The target is a PIN domain-containing protein from Bacteria, and the binder is a nanobody.

Target sequence, which may be one domain of the protein: MKGDRFVLDTNVLISAALSADSTPARVTLWVIAHARLIFAEATFEEFRSRLWRPKFDRYLTIERRNQILHDFSAIADWVELNDDALPVSSRDPDDDMFIRAAMAGSARWLVSGHKDLLDVQGLPAITILTPADMLKRISA

Starting nanobody, numbered straight along the chain: QVQLVESGGALVQPGGSLRLSCAASGFTSSNAIYRWYRQAPGKEREWVAGMASSAGITSYEDSVKGRFTISRDDARNTVYLQMNSLKPEDTAVYYCNVYDGRDYWGQGTQVTVSS

In silico complex, binder last:
Amino acid sequence: MKGDRFVLDTNVLISAALSADSTPARVTLWVIAHARLIFAEATFEEFRSRLWRPKFDRYLTIERRNQILHDFSAIADWVELNDDALPVSSRDPDDDMFIRAAMAGSARWLVSGHKDLLDVQGLPAITILTPADMLKRISA
Amino acid sequence: QVQLVESGGALVQPGGSLRLSCAASGFTSSNAIYRWYRQAPGKEREWVAGMASSAGITSYEDSVKGRFTISRDDARNTVYLQMNSLKPEDTAVYYCNVYDGRDYWGQGTQVTVSS
Repeated sequence: MKGDRFVLDTNVLISAALSADSTPARVTLWVIAHARLIFAEATFEEFRSRLWRPKFDRYLTIERRNQILHDFSAIADWVELNDDALPVSSRDPDDDMFIRAAMAGSARWLVSGHKDLLDVQGLPAITILTPADMLKRISA
Repeated sequence: QVQLVESGGALVQPGGSLRLSCAASGFTSSNAIYRWYRQAPGKEREWVAGMASSAGITSYEDSVKGRFTISRDDARNTVYLQMNSLKPEDTAVYYCNVYDGRDYWGQGTQVTVSS
């Protein structure tokens, strides 16, 4: 798992930004330190646009949000997505960009708490799992 | 003294378009977040769209994504909300908001989508 390529979904990244001690934050920090975080423009844009929502104003200053986005964009490996039909897809079409990013980046791991994404089958090269399950693997 | 003045609210038919404007005065922060909220009768005020003062950073509530576009004219210190493919559920008073660590609100402009 050290040196592996990871896609983290938007909610994992948001949770990590809000709390340093959460399970998503511990996974995210481990990936930054020991592995390769993958972004596509679409997946980073979803994270960026979500982070500016007003419900985060009381947790994150404007300056802190800018710093978070700069730091994540600088450390990640970037991939380009194509419009080819997916071999499989989530019940939630907004999840397709994460599958596309994982395929394009040759990611071994896609970390998500989203049930529709966790239920995706037929991607033998990609393991989709929760932050809690990922934390168990990296802690063992 | 910060003032926000909304305009452009009107009655339109379903499927129509409107552009709302919010003229800001007394405000010059480059770190501000520009937002639109709306409040339908009997409902809580809800966030609709936002734009960080850096151009190109925009976000939208899911029900308006792809139909609404927030933009800003820096020279005129004016924020816009372009609303396309309007639906009856878009009927609300629309409020301009600027956030720089403090909230500033406009008076609101009424948008009504009805046959």

Every structure here is a computed model, and the direction of each binding change is likewise a prediction that no measurement has confirmed.

Ile57Leu yields a binder that, compared with the parent (the best design so far, here the starting nanobody), is predicted to grip the target less firmly. Ile57 sits in CDR2, where it lies against the target's Arg48 and Trp52. Leu57 keeps both contacts, and the binder's Asn31 even settles against the target's Ile62. The contacts therefore don't explain the loss; leucine is as greasy as isoleucine but branches differently, so shape may matter here. The starting nanobody remains the parent.

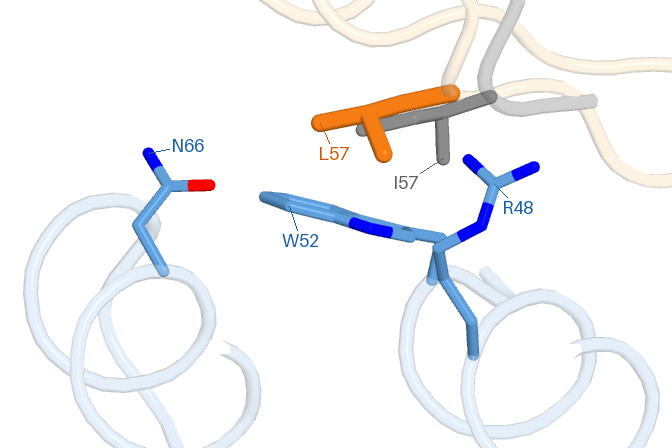
Close-up of Ile57Leu, with the old side chain gray, the new one orange, and the target's Arg48, Trp52 and Asn66 blue. The close-ups each come from a single predicted structure, whose polar contacts are dashed; only those that persist from model to model count as bonds in the text.

The Ile33Lys variant is predicted to be a much weaker binder than the parent. In the parent, Ile33 of CDR1 rests on the target's Trp52 and Ile62, two largely nonpolar neighbors. The model of the Lys33 candidate gives no reliable placement, so its new contacts can't be read. The likely reason is that a charged side chain is a poor replacement for a greasy one in this spot. The parent is unchanged.

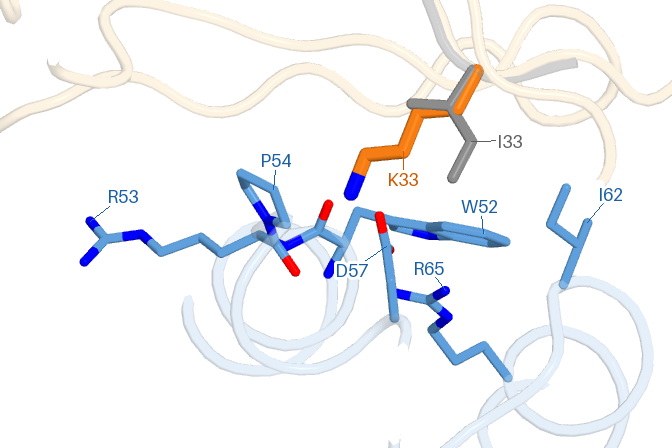
Close-up of Ile33Lys, laid onto the earlier design's pose, with the target's Trp52, Arg53, Pro54, Asp57, Ile62 and Arg65.

Given Arg35Leu and Tyr99His together, the candidate is expected to fall far short of the parent in binding the target. Arg35, in CDR1, does several jobs in the parent: its side chain hydrogen-bonds to the backbone of the target's Trp52, lies against Pro54 and forms a salt bridge with Asp57, although the target's like-charged Arg65 is close by. Tyr99, in CDR3, also touches Asp57. Leucine can neither hydrogen-bond nor pair with a charge, which may account for much of the loss, but this candidate can't separate the two changes. Neither is carried forward.

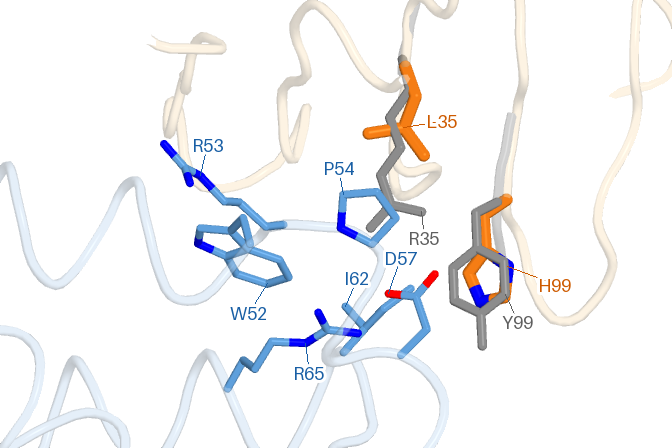
Close-up of Arg35Leu and Tyr99His, laid onto the earlier design's pose, with the target's Trp52, Arg53, Pro54, Asp57, Ile62 and Arg65.

Asn31Met with Arg35Ile yields a binder that, compared with the parent, is predicted to grip the target far less firmly. Both positions are in CDR1. Asn31 only grazes the target's Ile62, whereas Arg35 holds the Trp52 backbone and Asp57. Isoleucine, being uncharged and nonpolar, would give up both of those polar links, a plausible cause, though the methionine changed at the same time. The model doesn't settle on a pose. The parent stays in place.

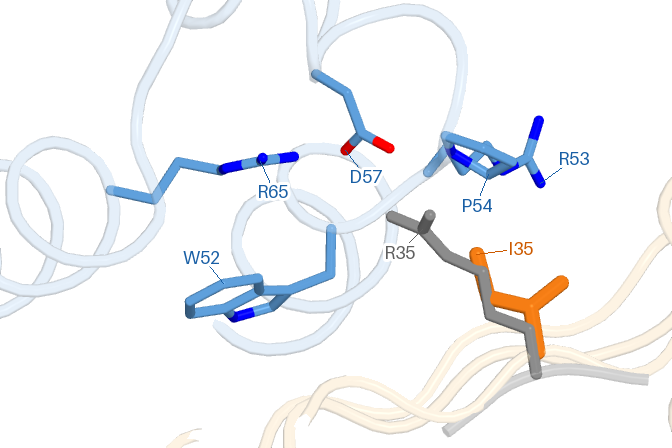
Close-up of Arg35Ile, laid onto the earlier design's pose, with the target's Trp52, Arg53, Pro54, Asp57 and Arg65.

The variant carrying Arg35Lys, Ala52Leu and Ile57Leu is predicted to be a much weaker binder than the parent. Lys35 keeps the positive charge that faces the target's Asp57, but it is a different shape from arginine and has fewer groups for hydrogen bonding. Ala52, in CDR2, is a small residue against the target's Trp52, and leucine there is bulkier. Either could disturb the fit; with three changes at once and no dependable pose, the blame can't be assigned. The parent carries on as before.

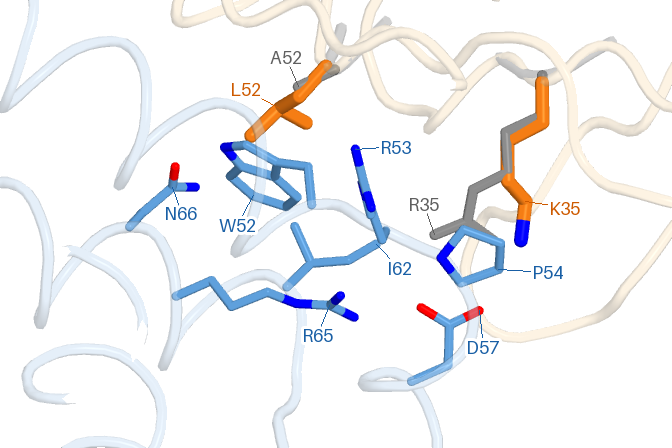
Close-up of Arg35Lys and Ala52Leu, laid onto the earlier design's pose, with the target's Trp52, Arg53, Pro54, Asp57, Ile62, Arg65 and Asn66.

Given Asn31Tyr, the candidate is expected to fall short of the parent in binding the target. Asn31 makes only a glancing contact with the target's Ile62 from CDR1, while Tyr31 lies firmly against it. On contacts alone this looks like a gain, so they don't explain the result. Perhaps the larger side chain costs something elsewhere that the contacts don't show. Asn31 is kept.

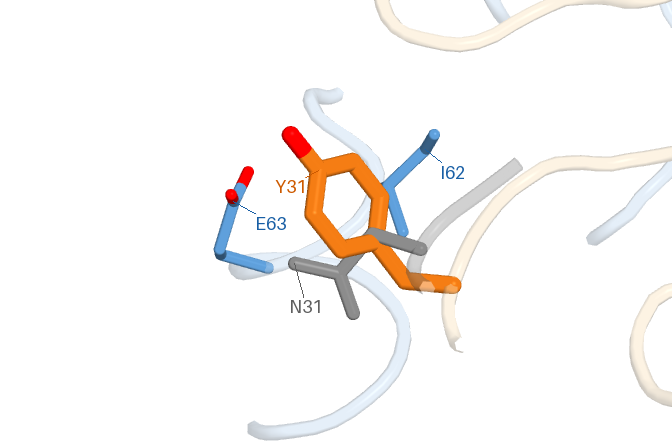
Close-up of Asn31Tyr, with the target's Ile62 and Glu63.

Ala32Tyr with Tyr34Met yields a binder that, compared with the parent, is predicted to grip the target more firmly. Neither CDR1 position has a steady target contact beforehand. Afterward, Tyr32 lightly touches the target's Ile62 and the neighboring Asn31 settles against that same residue, while Met34 still touches nothing. The added contact with Ile62 may help, but the two changes arrive together and neither can claim the gain. This candidate becomes the parent, with Tyr32 and Met34 in place.

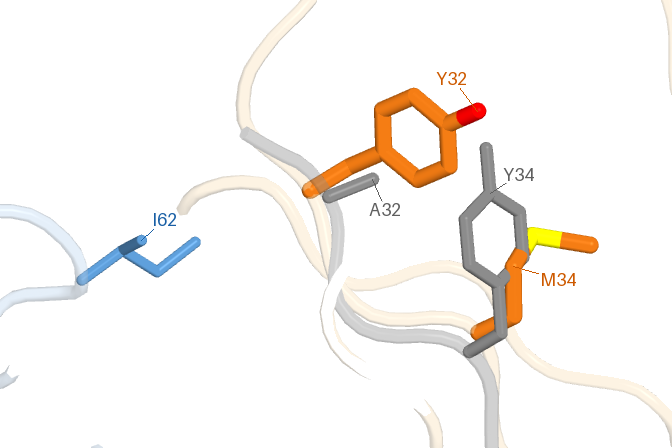
Close-up of Ala32Tyr and Tyr34Met, with the target's Ile62.

The Ile33Gln variant is predicted to be a much weaker binder than the new parent. Gln33 still lies against the target's Trp52 but loses Ile62. The damage spreads through CDR1: Asn31 also comes away from Ile62, and Arg35 loses its hydrogen bond to the Trp52 backbone. Glutamine carries no charge, so polarity alone seems to suit this greasy spot badly, in keeping with the result for lysine. Ile33 stays.

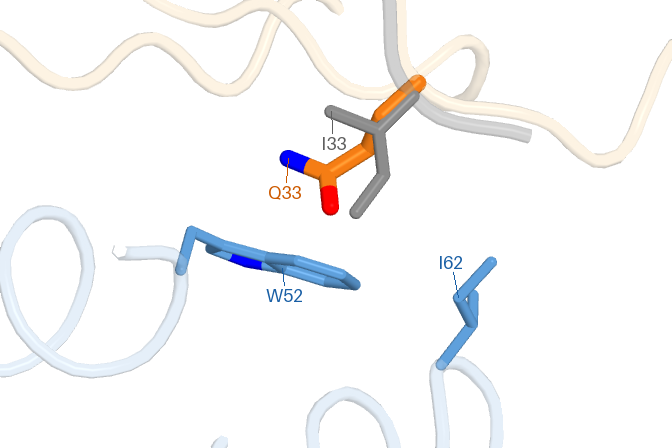
Close-up of Ile33Gln, with the target's Trp52 and Ile62.

Given Arg35Leu alone, the candidate is expected to fall far short of the parent in binding the target. This isolates a change seen earlier beside Tyr99His, and by itself it is enough for a large predicted loss. Leucine can offer greasy contact to the target's Pro54, but it can't replace the salt bridge with Asp57 or the hydrogen bond to the Trp52 backbone. Losing those polar links is the likeliest reason, though the modelled pose is too uncertain to show it. Arg35 is retained.

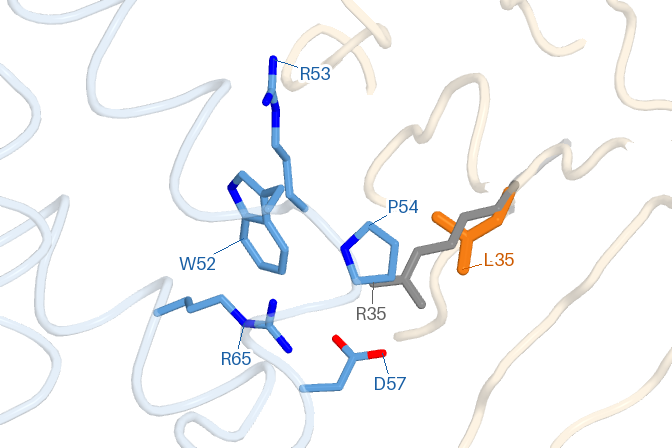
Close-up of Arg35Leu, laid onto the earlier design's pose, with the target's Trp52, Arg53, Pro54, Asp57 and Arg65.

Ile33Val, Ser54Glu and Ala55Gly together yield a binder that, compared with the parent, is predicted to grip the target more firmly. Val33 is slightly smaller than isoleucine but still greasy; it keeps the target's Trp52 and gives up Ile62. In CDR2, Ser54 barely reaches the target's Asn66, whereas Glu54 hydrogen-bonds to it and lies against it. Position 55 touches nothing before or after. The new polar contact at Asn66 is the most visible candidate for the gain, but nothing isolates it. All three changes enter the parent.

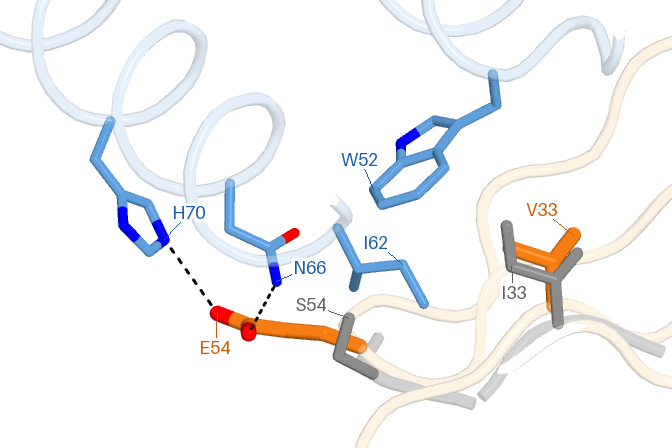
Close-up of Ile33Val and Ser54Glu, with the target's Trp52, Ile62, Asn66 and His70.

The Tyr32Leu variant is predicted to be a much weaker binder than the parent. Tyr32 only skims the target's Ile62, so such a light contact doesn't explain so large a loss. Leucine is greasy too, which suggests that greasiness is not sufficient and that the aromatic ring matters, perhaps in holding CDR1 in shape. The candidate has no trustworthy pose to check this against. Tyr32 remains.

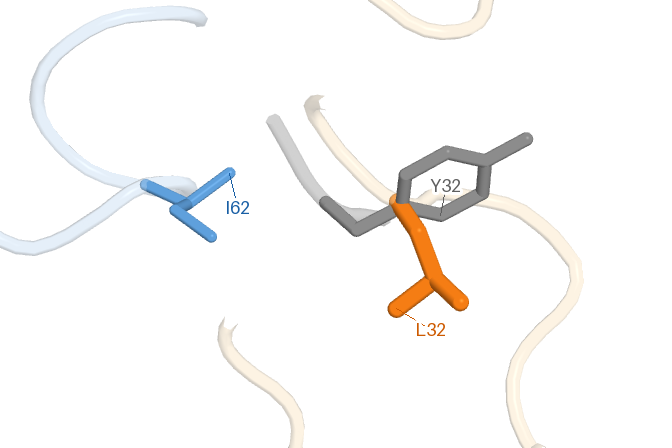
Close-up of Tyr32Leu, laid onto the earlier design's pose, with the target's Ile62.

Given Tyr32Ile and Tyr99Ile, the candidate is expected to fall far short of the parent in binding the target. In this parent, Tyr99 of CDR3 lies against the target's Asp57 and Ile62, and Tyr32 grazes Ile62. Both changes remove an aromatic ring and a polar hydroxyl, which isoleucine can't supply. The share owed to position 99 stays unknown, since the two tyrosines go together. Both are kept in the parent.

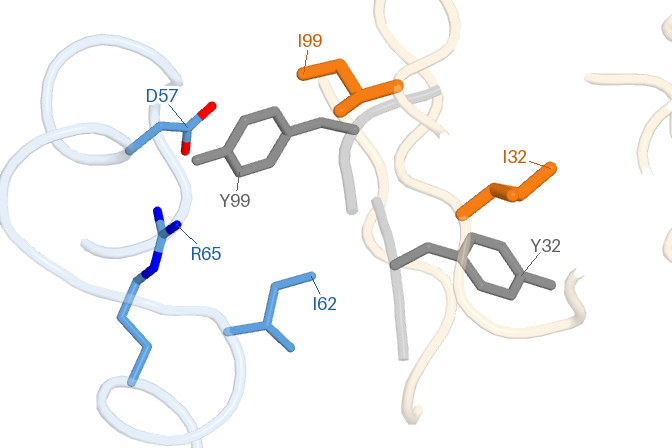
Close-up of Tyr99Ile and Tyr32Ile, with the target's Asp57, Ile62 and Arg65.

Ser53Thr yields a binder that, compared with the parent, is predicted to grip the target more firmly. This CDR2 residue has no steady target contact as serine or as threonine, and the only recorded shift is a loss: Asn31 no longer lies firmly against the target's Ile62. The contacts don't explain the improvement. Threonine is slightly larger and keeps the hydroxyl, so an effect within the loop itself is possible. Thr53 joins the parent.

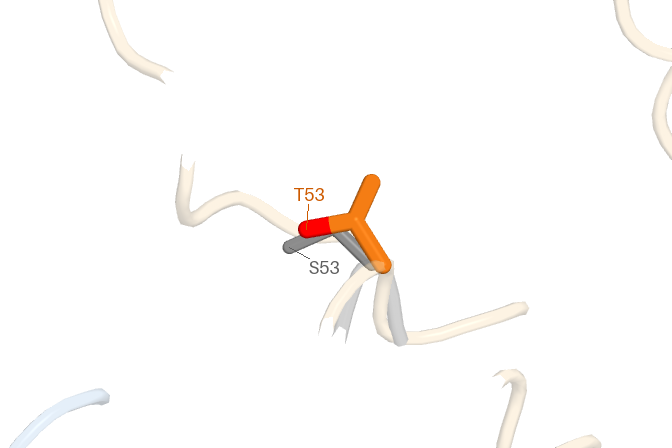
Close-up of Ser53Thr, where no target residue is close enough to be drawn.

The variant with Asn31Thr and Ile57Glu is predicted to be a much weaker binder than the parent. Ile57 lies against the target's Arg48 and Trp52. Glutamate might be expected to pair with Arg48, yet any such benefit doesn't carry the candidate; putting a charge where a greasy side chain met Trp52 is a reasonable suspect. Asn31 touches the target's Ile62 and Asn66 only lightly, but its change can't be ruled out. The parent keeps Asn31 and Ile57.

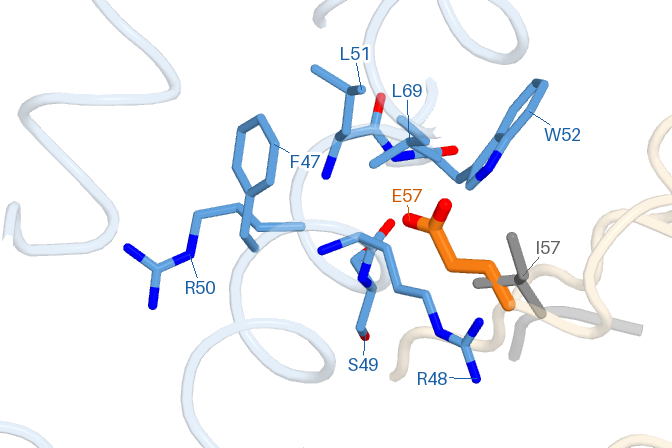
Close-up of Ile57Glu, laid onto the earlier design's pose, with the target's Phe47, Arg48, Ser49, Arg50, Leu51, Trp52 and Leu69.

Given Arg35Gln, Ala52Arg and Ser59Leu, the candidate is expected to fall far short of the parent in binding the target. Gln35 can still hydrogen-bond but has no charge to pair with the target's Asp57. Arg52 puts a long, charged side chain where small Ala52 met Trp52, and Leu59 replaces a small polar residue beside the target's Ser49. The missing charge at position 35 is a likely contributor, but the three effects can't be told apart. None is adopted.

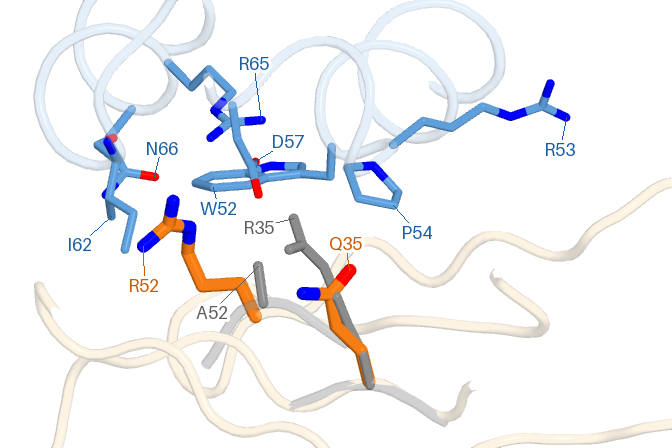
Close-up of Arg35Gln and Ala52Arg, laid onto the earlier design's pose, with the target's Trp52, Arg53, Pro54, Asp57, Ile62, Arg65 and Asn66.

Tyr32Arg yields a binder that, compared with the parent, is predicted to grip the target far less firmly. Arginine is long enough to reach outward but lacks the aromatic ring, as leucine does, and it also brings a charge toward the target's greasy Ile62. The loss of the ring is the explanation that fits both single changes, though the light contact seen in the parent still seems too small to account for all of it. Tyr32 is kept again.

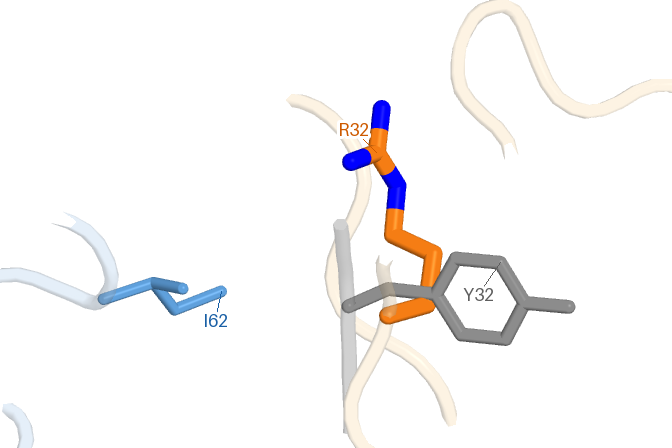
Close-up of Tyr32Arg, laid onto the earlier design's pose, with the target's Ile62.

The Gly101Ala variant is predicted to be a weaker binder than the parent. Gly101, in CDR3, brushes the target's Ile62; Ala101 has no steady contact, and across the interface Glu54 no longer lies against the target's Asn66. The change adds only a methyl group, but glycine is the most flexible residue, so the loop may not adjust as well with alanine. Gly101 stays, and the parent stands.

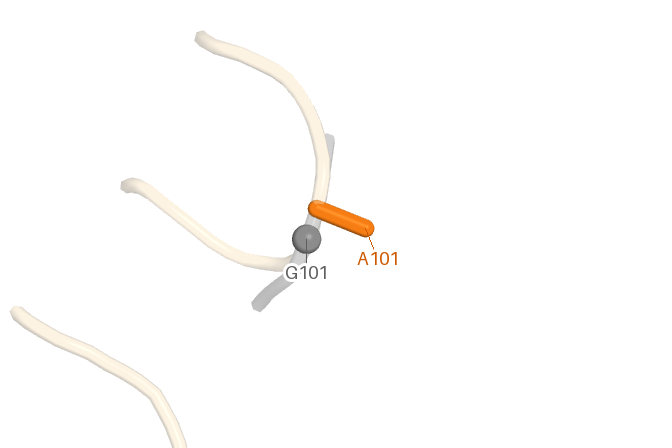
Close-up of Gly101Ala, where no target residue is close enough to be drawn.

The best design overall is therefore the parent that gained Thr53, carrying Ala32Tyr, Ile33Val, Tyr34Met, Ser53Thr, Ser54Glu and Ala55Gly relative to the start. It is predicted to bind far better than the starting nanobody, and its modelled interface is held with moderate confidence.

Best design: QVQLVESGGALVQPGGSLRLSCAASGFTSSNYVMRWYRQAPGKEREWVAGMATEGGITSYEDSVKGRFTISRDDARNTVYLQMNSLKPEDTAVYYCNVYDGRDYWGQGTQVTVSS

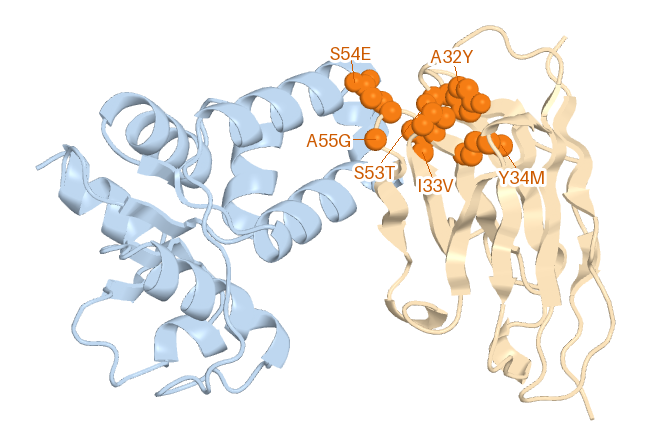
The whole complex of the best design, with the target pale blue, the binder pale orange, and the side chains that differ from the start shown as orange spheres.

What the predictions favor for this target is a greasy center with a few well-placed polar links around it. Binder position 35 wants arginine, to pair with the target's Asp57 and hydrogen-bond to the Trp52 backbone. Leucine alone brings a large predicted loss, and isoleucine, lysine and glutamine all appear in candidates that fare just as badly, though always beside other changes.

Position 33, facing the target's Trp52 and Ile62, wants a greasy, branched side chain: isoleucine and valine both serve, while lysine and glutamine are to be avoided. Position 57, against Arg48 and Trp52, favors isoleucine; even leucine costs something, and glutamate appears only in a far weaker pair. Position 32 favors tyrosine over leucine or arginine, for reasons its faint contact doesn't reveal.

Around this core the advice is softer. Glutamate at 54 gives a plausible hold on the target's Asn66, but it arrived with two other changes. Tyrosine at 99 and small alanine at 52 look worth keeping, though neither was tested alone. Glycine at 101 is preferred to alanine, and asparagine at 31 to tyrosine, despite tyrosine's fuller contact with Ile62. Trp47, Tyr60 and Asp62 in the framework meet the target around Arg53, with Asp62 supplying a salt bridge; they were never varied, so keeping them is a cautious choice, not a tested one.